Seventeen mutants of a minibinder for the spliceosomal protein SNU13

The target is human-type SNU13, the small nuclear ribonucleoprotein associated homolog 13 from a eukaryote, a compact protein that binds RNA in the spliceosome. The chain modelled here may be one domain of it.

Target sequence: MADDGVNPKAFPLADTNLSQKLMDLVQQAMNYKQLKKGANEATKTLNRGISEIIVMAADAEPLEILLHLPLLCEDKNVPYVFVRSKAALGRACGVTRPVIAASITQNEGSQLKSQIQKIKEDVEKLLI

The site is a patch built from separate stretches of the chain. The N-terminal loop, from Met1 to Leu13, supplies greasy residues such as Phe11 and Pro8 along with two acids, Asp3 and Asp4. Beside it lie Pro70, Leu71, Glu74 and Asp75 on a helix, then Asn77 to Tyr80, and the C-terminal end of the protein, where Leu126, Leu127 and Ile128 are exposed near Glu124 and Lys125. A binder therefore meets oily surface, exposed backbone and scattered negative charge together.

The binder is an 85-residue minibinder that uses its second and third helices and the loop before the second.

Starting design: SKEQLKLALELIEYFRKKIEKIEKKYEVNAEYAREYIENALINAYKKGEDLLEAKKVKEEILARVEKRAKRKYKRRLKKKGKKNN

In silico complex, binder last:
Amino acid sequence: MADDGVNPKAFPLADTNLSQKLMDLVQQAMNYKQLKKGANEATKTLNRGISEIIVMAADAEPLEILLHLPLLCEDKNVPYVFVRSKAALGRACGVTRPVIAASITQNEGSQLKSQIQKIKEDVEKLLI
Amino acid sequence: SKEQLKLALELIEYFRKKIEKIEKKYEVNAEYAREYIENALINAYKKGEDLLEAKKVKEEILARVEKRAKRKYKRRLKKKGKKNN
Repeated sequence: MADDGVNPKAFPLADTNLSQKLMDLVQQAMNYKQLKKGANEATKTLNRGISEIIVMAADAEPLEILLHLPLLCEDKNVPYVFVRSKAALGRACGVTRPVIAASITQNEGSQLKSQIQKIKEDVEKLLI
Repeated sequence: SKEQLKLALELIEYFRKKIEKIEKKYEVNAEYAREYIENALINAYKKGEDLLEAKKVKEEILARVEKRAKRKYKRRLKKKGKKNN
């Protein structure tokens, strides 16, 4: 669903239900040390091939600082999605500052593998 | 205005046709992208936003949709080739 309060370049945008699932997964990834915060750290995980999902905030200012990430994700075949609020993403990451991008990373032995896979499938449907 | 409504409807049809061509060419379903683009154009019209700028943004989104559709199509062709070996 396109949202008229959101930068139109922030595509795909998670709906409310998927956004909650993403925030829960980000919190768990932080707890399991499977989370990198920040656009630069997300870029590094993509280049290293250890990213499972890239989550970005549609209200980043300027949004252009994030716009290489969708292209890099397509090149690396990594699911990516925007959520509405950098404040909400920051809280899910366990910090009091806004976070504009986060990378959920691979970890051998992780208890999160099935939840990550289910959410990857939900995110991939948002484009095709 | 009536002129802006006409432009919005023309843009919706323009993108609908392009998406249909992508779906046919690469044998994919792009329903989410179709709904997103159409709703975004309707919302841009309702807010009085620049519809030609909205078109440019949606062209960029459509290019990403087509790139992924092509990749999925190539993957299916490689899978068929493996089964035929």

In the starting model, binder Tyr32 and Tyr36 lay against target Phe11, and their side chains hydrogen-bonded to the backbone of the N-terminal loop. Binder Arg64 reached Phe11, Pro70, Leu71 and Tyr80. Binder Lys67 paired with target Asp75, while binder Arg68 and Arg71 paired with target Glu74. Every structure and every outcome below is a structure prediction model's opinion of the interface, not a measurement at the bench.

The first mutant was V28L. Val28 sits in the binder's loop before helix 2, where it rested against target Ile128. Under V28L, the affinity of this binder was predicted not to move, and the starting design stayed the best so far. Leu28 kept the same contact with Ile128, probably because one aliphatic side chain can stand in for another here.

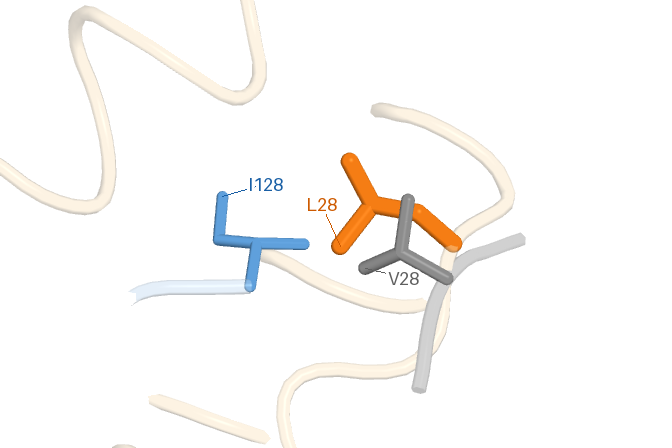
Close-up of V28L, with the old side chain in gray, the new one in orange and target residue Ile128 in blue. The close-ups each come from a single predicted structure, whose polar contacts are dashed; the text follows the consensus of the predictions, so the two can differ.

The next mutant was K58R, on helix 3 of the binder, where Lys58 only grazed target Pro8. The computed binding verdict for K58R was steady, so the mutation was not kept. Arg58 lay more fully against Pro8, and elsewhere binder Tyr36 gained a hydrogen bond to the backbone of target Ala10 and binder Arg75 one to Asn77. The positive charge was unchanged, which may be why so little shifted, although the added contacts brought no predicted benefit.

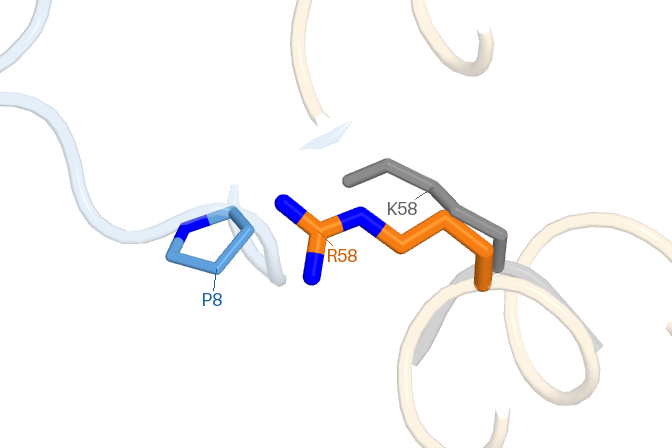
Close-up of K58R beside target residue Pro8.

The third mutant was N39Q, on helix 2. Asn39 had no steady contact with the target, though it faced the start of the target chain. The N39Q variant's grip on the target was predicted to be far tighter than before, and it became the best design so far. Gln39 settled against target Met1 and Ala2. Binder Tyr32 and Glu35 also came up against Met1, and Tyr32 gained a hydrogen bond to its backbone. Glutamine keeps the amide of asparagine on a longer chain, and that extra reach probably helped.

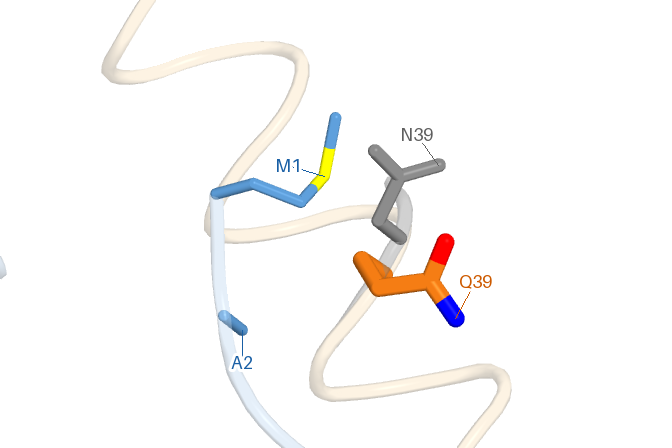
Close-up of N39Q near target residues Met1 and Ala2.

R68Y came next, made on the N39Q design. Arg68, on helix 3, formed a salt bridge with target Glu74 and lay against Glu74, Leu127 and Ile128. The R68Y variant probably binds less strongly, according to the prediction, and it was set aside. Tyr68 still covered Leu127 and Ile128, but the salt bridge was gone, and binder Arg64 lost its hydrogen bond to target Tyr80. The likely reason is that an uncharged ring cannot pair with the glutamate.

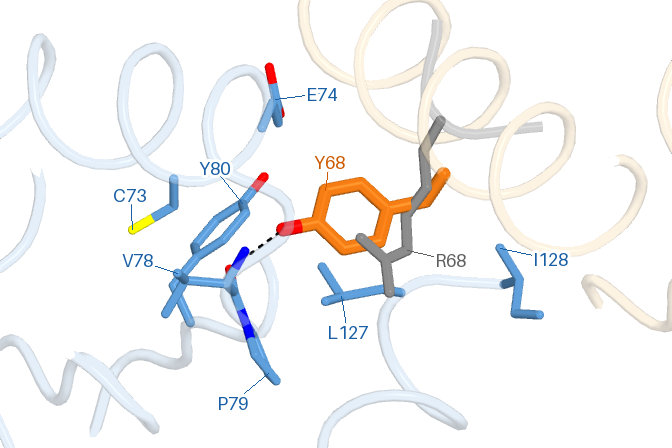
Close-up of R68Y among target residues Cys73, Glu74, Val78, Pro79, Tyr80, Leu127 and Ile128.

Q39K returned to helix 2 and to the glutamine that lay against target Met1 and Ala2. In the Q39K variant, recognition of the target was predicted to be much poorer, and Gln39 stayed. Lys39 made only faint contact with Met1, Ala2 and Asp3. Nearby, binder Asn43 lost its contact with target Asp4, and binder Lys47 lost its hydrogen bond to the Asp4 backbone. A charged side chain is probably a poorer partner than a neutral one for the nonpolar side chains of Met1 and Ala2.

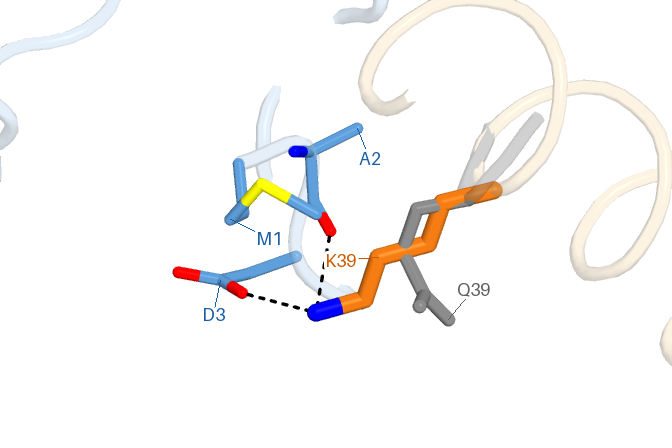
Close-up of Q39K near target residues Met1, Ala2 and Asp3.

The Y32W mutant altered a tyrosine at the heart of helix 2. Tyr32 hydrogen-bonded to the backbone of target Met1 and Leu13 and lay against Met1, Phe11, Pro12 and Leu126. Set against the best design so far, Y32W was predicted to be far worse, and it was dropped. The model could not place this variant on the target with any confidence, so there are no new contacts to interpret. Tryptophan is bulkier and lacks the tyrosine hydroxyl, and either difference could be to blame.

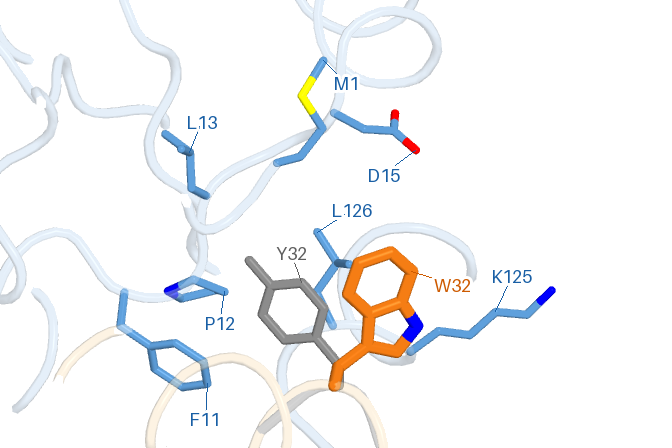
Close-up of Y32W among target residues Met1, Phe11, Pro12, Leu13, Asp15, Lys125 and Leu126.

R64Y changed an arginine on helix 3. Arg64 hydrogen-bonded to the backbone of target Phe11 and to Tyr80, and it rested on Pro70 and Leu71. Under R64Y, the affinity of this binder was predicted to move sharply downward, and Arg64 was retained. Again no trustworthy placement emerged. Tyrosine is shorter and has fewer hydrogen-bonding groups than arginine, so it probably could not serve all of these partners at once.

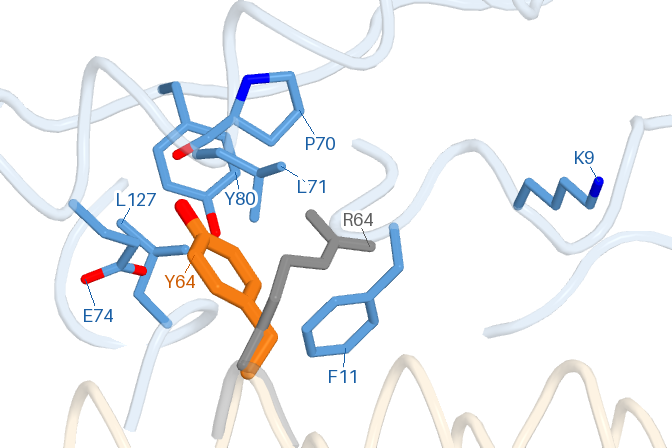
Close-up of R64Y, laid onto the earlier design's pose, with target residues Lys9, Phe11, Pro70, Leu71, Glu74, Tyr80 and Leu127.

Y36R took the other helix 2 tyrosine. Tyr36 lay against target Met1, Ala2, Pro8 and Phe11 and hydrogen-bonded to the backbone of Pro8 and Ala10. The predicted binding verdict for Y36R in the binder was much worsened, so it went no further. The model gave no reliable pose. The probable cost is the aromatic ring, which a flexible, charged arginine does not replace on such a nonpolar surface.

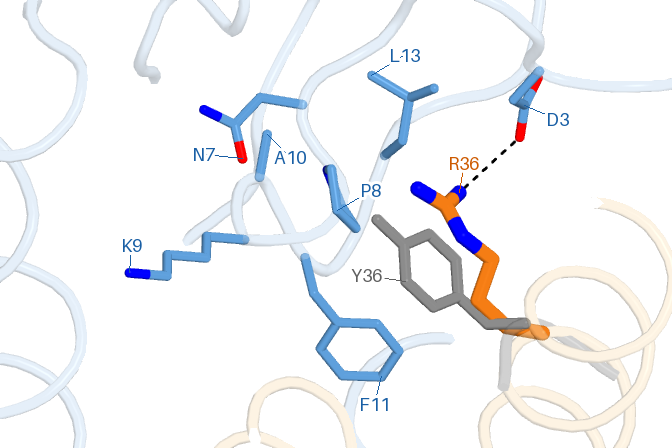
Close-up of Y36R among target residues Asp3, Asn7, Pro8, Lys9, Ala10, Phe11 and Leu13.

A30P altered the loop before helix 2, where Ala30 made slight contact with target Ile128. The A30P variant's grip on the target was predicted to be far tighter than before, and it replaced the N39Q design as the best so far, now carrying N39Q/A30P. Pro30 rested against Ile128, and binder Ala69 came into contact with the same residue. Proline restricts the backbone, so a steadier loop may have contributed.

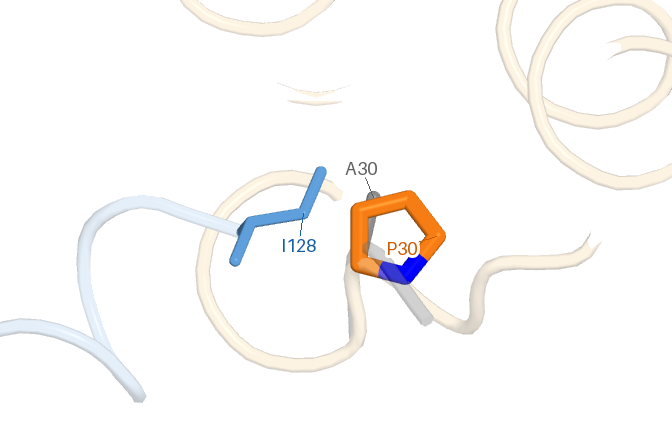
Close-up of A30P beside target residue Ile128.

R68N, built on N39Q/A30P, went back to the arginine that paired with target Glu74 and lay against Glu74, Leu127 and Ile128. The R68N variant probably binds much less strongly, by the model's estimate, and it was rejected. Asn68 hydrogen-bonded to the backbone of Leu127, but its salt bridge with Glu74 was lost, as was the one from binder Arg71. Pro30 also lost its contact with Ile128. Asparagine is short and neutral, so it probably could not make up for the missing charge.

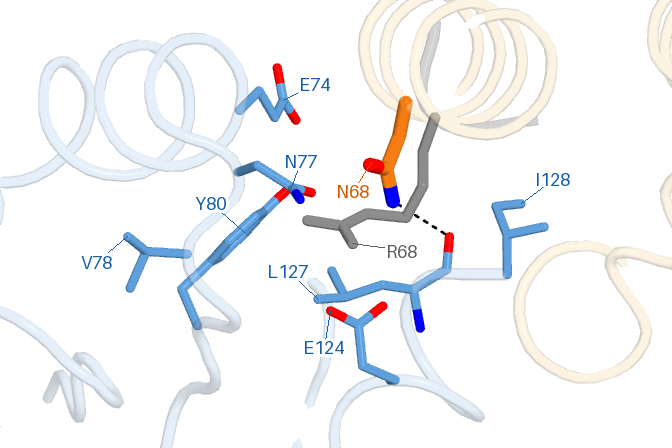
Close-up of R68N in the N39Q/A30P design, with target residues Glu74, Asn77, Val78, Tyr80, Glu124, Leu127 and Ile128.

A69F enlarged a small residue on helix 3, the alanine touching target Ile128. In the A69F variant, recognition of the target was predicted to be far poorer, and Ala69 remained. No dependable pose came out of the model. A phenylalanine is much larger than an alanine, and there was probably no room for it.

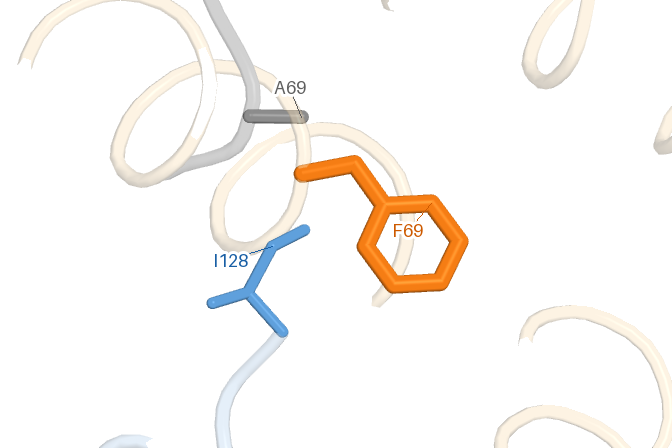
Close-up of A69F, laid onto the earlier design's pose, with target residue Ile128.

K47R swapped one positive side chain for another on helix 2. Lys47 formed a salt bridge with target Asp4, lay against it and hydrogen-bonded to its backbone. Compared with the best design so far, K47R was predicted to be equivalent, and it was not carried forward. Arg47 kept the salt bridge but not the backbone hydrogen bond, and binder Pro30 and Ala69 lost their contacts with Ile128. Retaining the charge opposite Asp4 may have been enough to hold the prediction level.

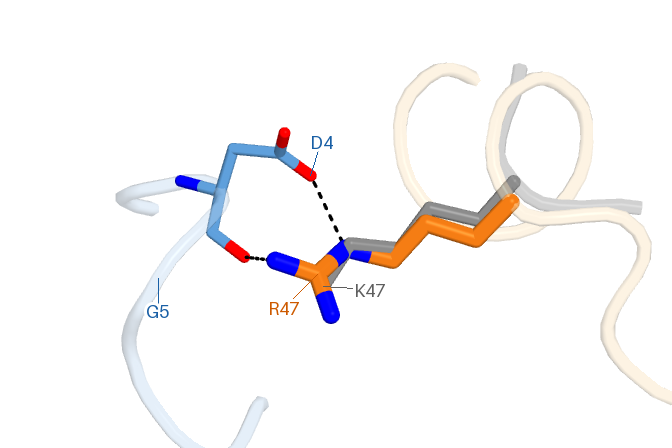
Close-up of K47R near target residues Asp4 and Gly5.

K58M returned to the helix 3 lysine that just grazed target Pro8. Under K58M, the affinity of this binder was predicted to move upward, and N39Q/A30P/K58M became the best design so far. Met58 touched Pro8 as lightly as the lysine had, and Ala69 lost its contact with Ile128. These contacts do not explain the gain.

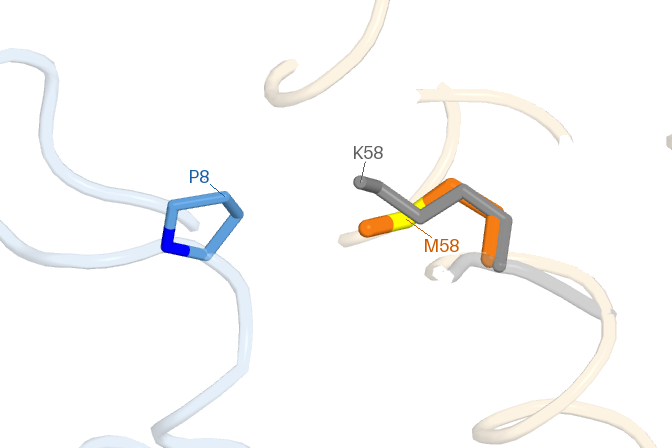
Close-up of K58M beside target residue Pro8.

V28Y revisited the loop valine resting on target Ile128. The computed binding verdict for V28Y in the binder was worsened, and Val28 stayed. Tyr28 kept the contact with Ile128 and added hydrogen bonds to the backbone of Leu127 and Ile128, while binder Arg71 lost its contact with target Asn77. The new contacts look favorable, so they do not account for the decline; the tyrosine's greater size may carry a cost they do not show.

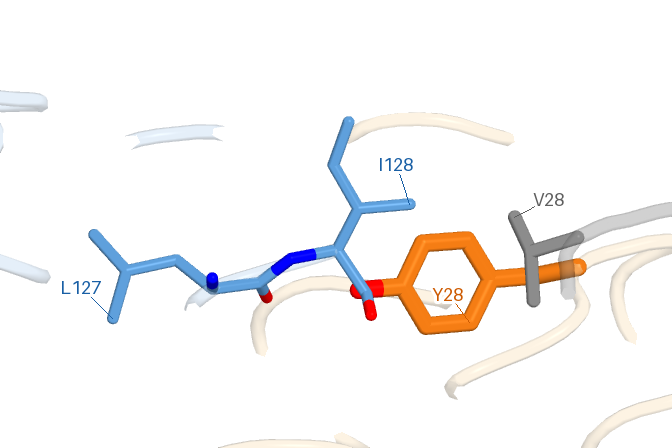
Close-up of V28Y near target residues Leu127 and Ile128.

R68N was then tried again, this time with Met58 present. Arg68 still paired with target Glu74 and lay against it and Leu127. The R68N variant's grip on the target was predicted to be looser than before, and Arg68 was kept. Asn68 once more hydrogen-bonded to the Leu127 backbone. Binder Arg64 picked up a salt bridge with Glu74, but Arg71 lost its own, and Lys47 lost its hydrogen bond to the Asp4 backbone. The loss of a charged partner for Glu74 at position 68 again seems the likeliest cause.

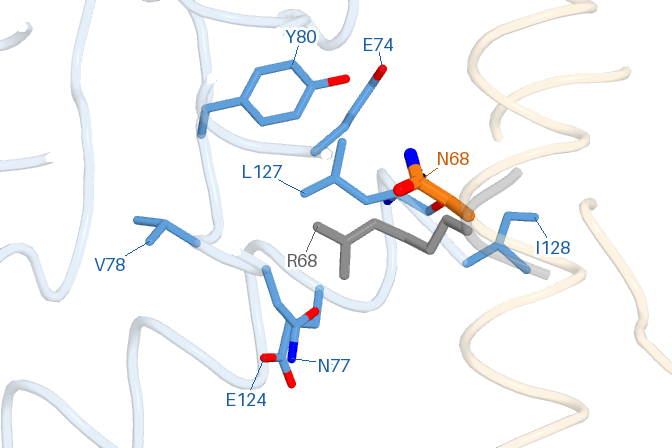
Close-up of R68N in the N39Q/A30P/K58M design, with target residues Glu74, Asn77, Val78, Tyr80, Glu124, Leu127 and Ile128.

E31K reversed a charge on helix 2 at a residue with no steady contact with the target. The E31K variant probably binds as strongly, in the model's view, and the best design so far was unchanged. Lys31 made no steady contact either, which fits a position that lies away from the interface.

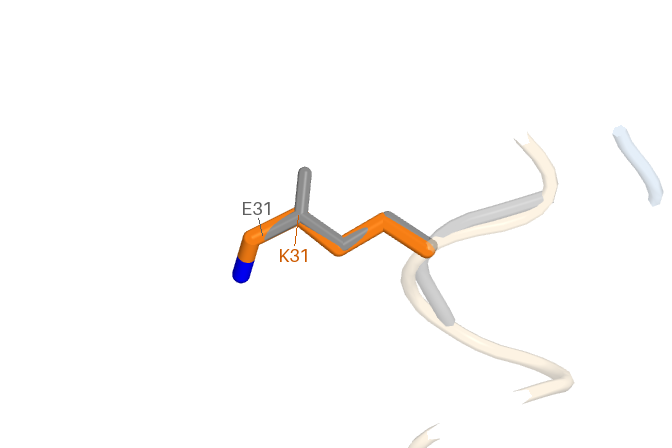
Close-up of E31K, where no target residue is close enough to be drawn.

Y36W exchanged one aromatic residue for another on helix 2. Tyr36 lay against target Met1, Ala2 and Phe11 and hydrogen-bonded to the backbone of Pro8 and Ala10. In the Y36W variant, recognition of the target was predicted to be intact, and the tyrosine was kept. Trp36 spread over Met1, Ala2, Pro8, Ala10, Phe11 and Leu13, keeping the hydrogen bond to the Pro8 backbone but not the one to Ala10. Wider aromatic cover may have offset the lost bond.

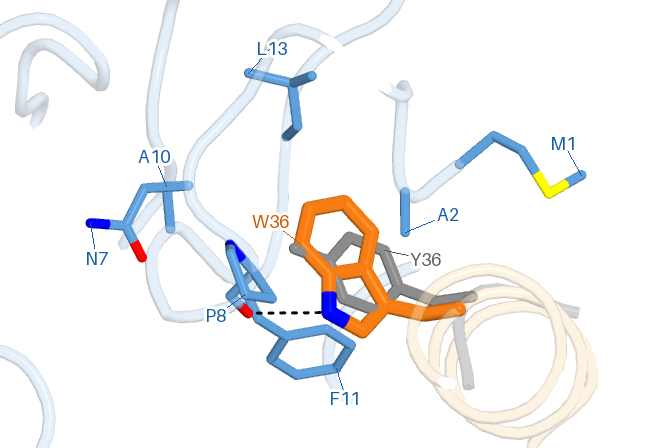
Close-up of Y36W among target residues Met1, Ala2, Asn7, Pro8, Ala10, Phe11 and Leu13.

The overall best was therefore N39Q/A30P/K58M, predicted to bind far better than the starting design, with its interface modelled confidently.

Final design: SKEQLKLALELIEYFRKKIEKIEKKYEVNPEYAREYIEQALINAYKKGEDLLEAKKVMEEILARVEKRAKRKYKRRLKKKGKKNN

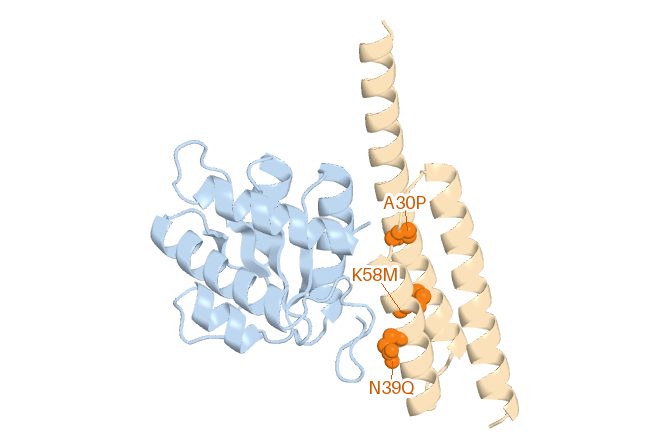
The whole final complex, with the target in pale blue, the binder in pale orange and the side chains that differ from the start as orange spheres.

Taken together, the predictions favor a binder that treats this site as an oily loop framed by acids. Against the N-terminal loop, they favor tyrosine at position 32, where tryptophan fared far worse, and an aromatic residue at 36, where tryptophan matched tyrosine but arginine did not. At 39 they favor a neutral side chain long enough to reach target Met1 and Ala2: glutamine did far better than the shorter asparagine or the charged lysine. A positive residue at 47 suits target Asp4, with lysine and arginine level.

On helix 3, the predictions favor arginine at 64, which serves Pro70, Leu71 and Tyr80 together, and arginine at 68, facing Glu74. Neither tyrosine nor asparagine replaced Arg68, even though both kept contact with the C-terminal end. Lys67 and Arg71 also meet the acids Asp75 and Glu74, but neither was mutated, so their importance is only inferred.

Around Ile128, the predictions favor modest aliphatic residues at 28 and a small one at 69, and they warn against aromatic bulk at either. Proline at 30 helped greatly, but its contact with Ile128 was absent from the final model, so that contact may not be the source of the gain. Methionine at 58 helped while arginine was neutral, for reasons the contacts leave open. Above all, the predictions advise against giving up the positive charge facing Glu74, placing charge where the loop wants an aromatic ring, or assuming that an extra hydrogen bond will repay a lost salt bridge.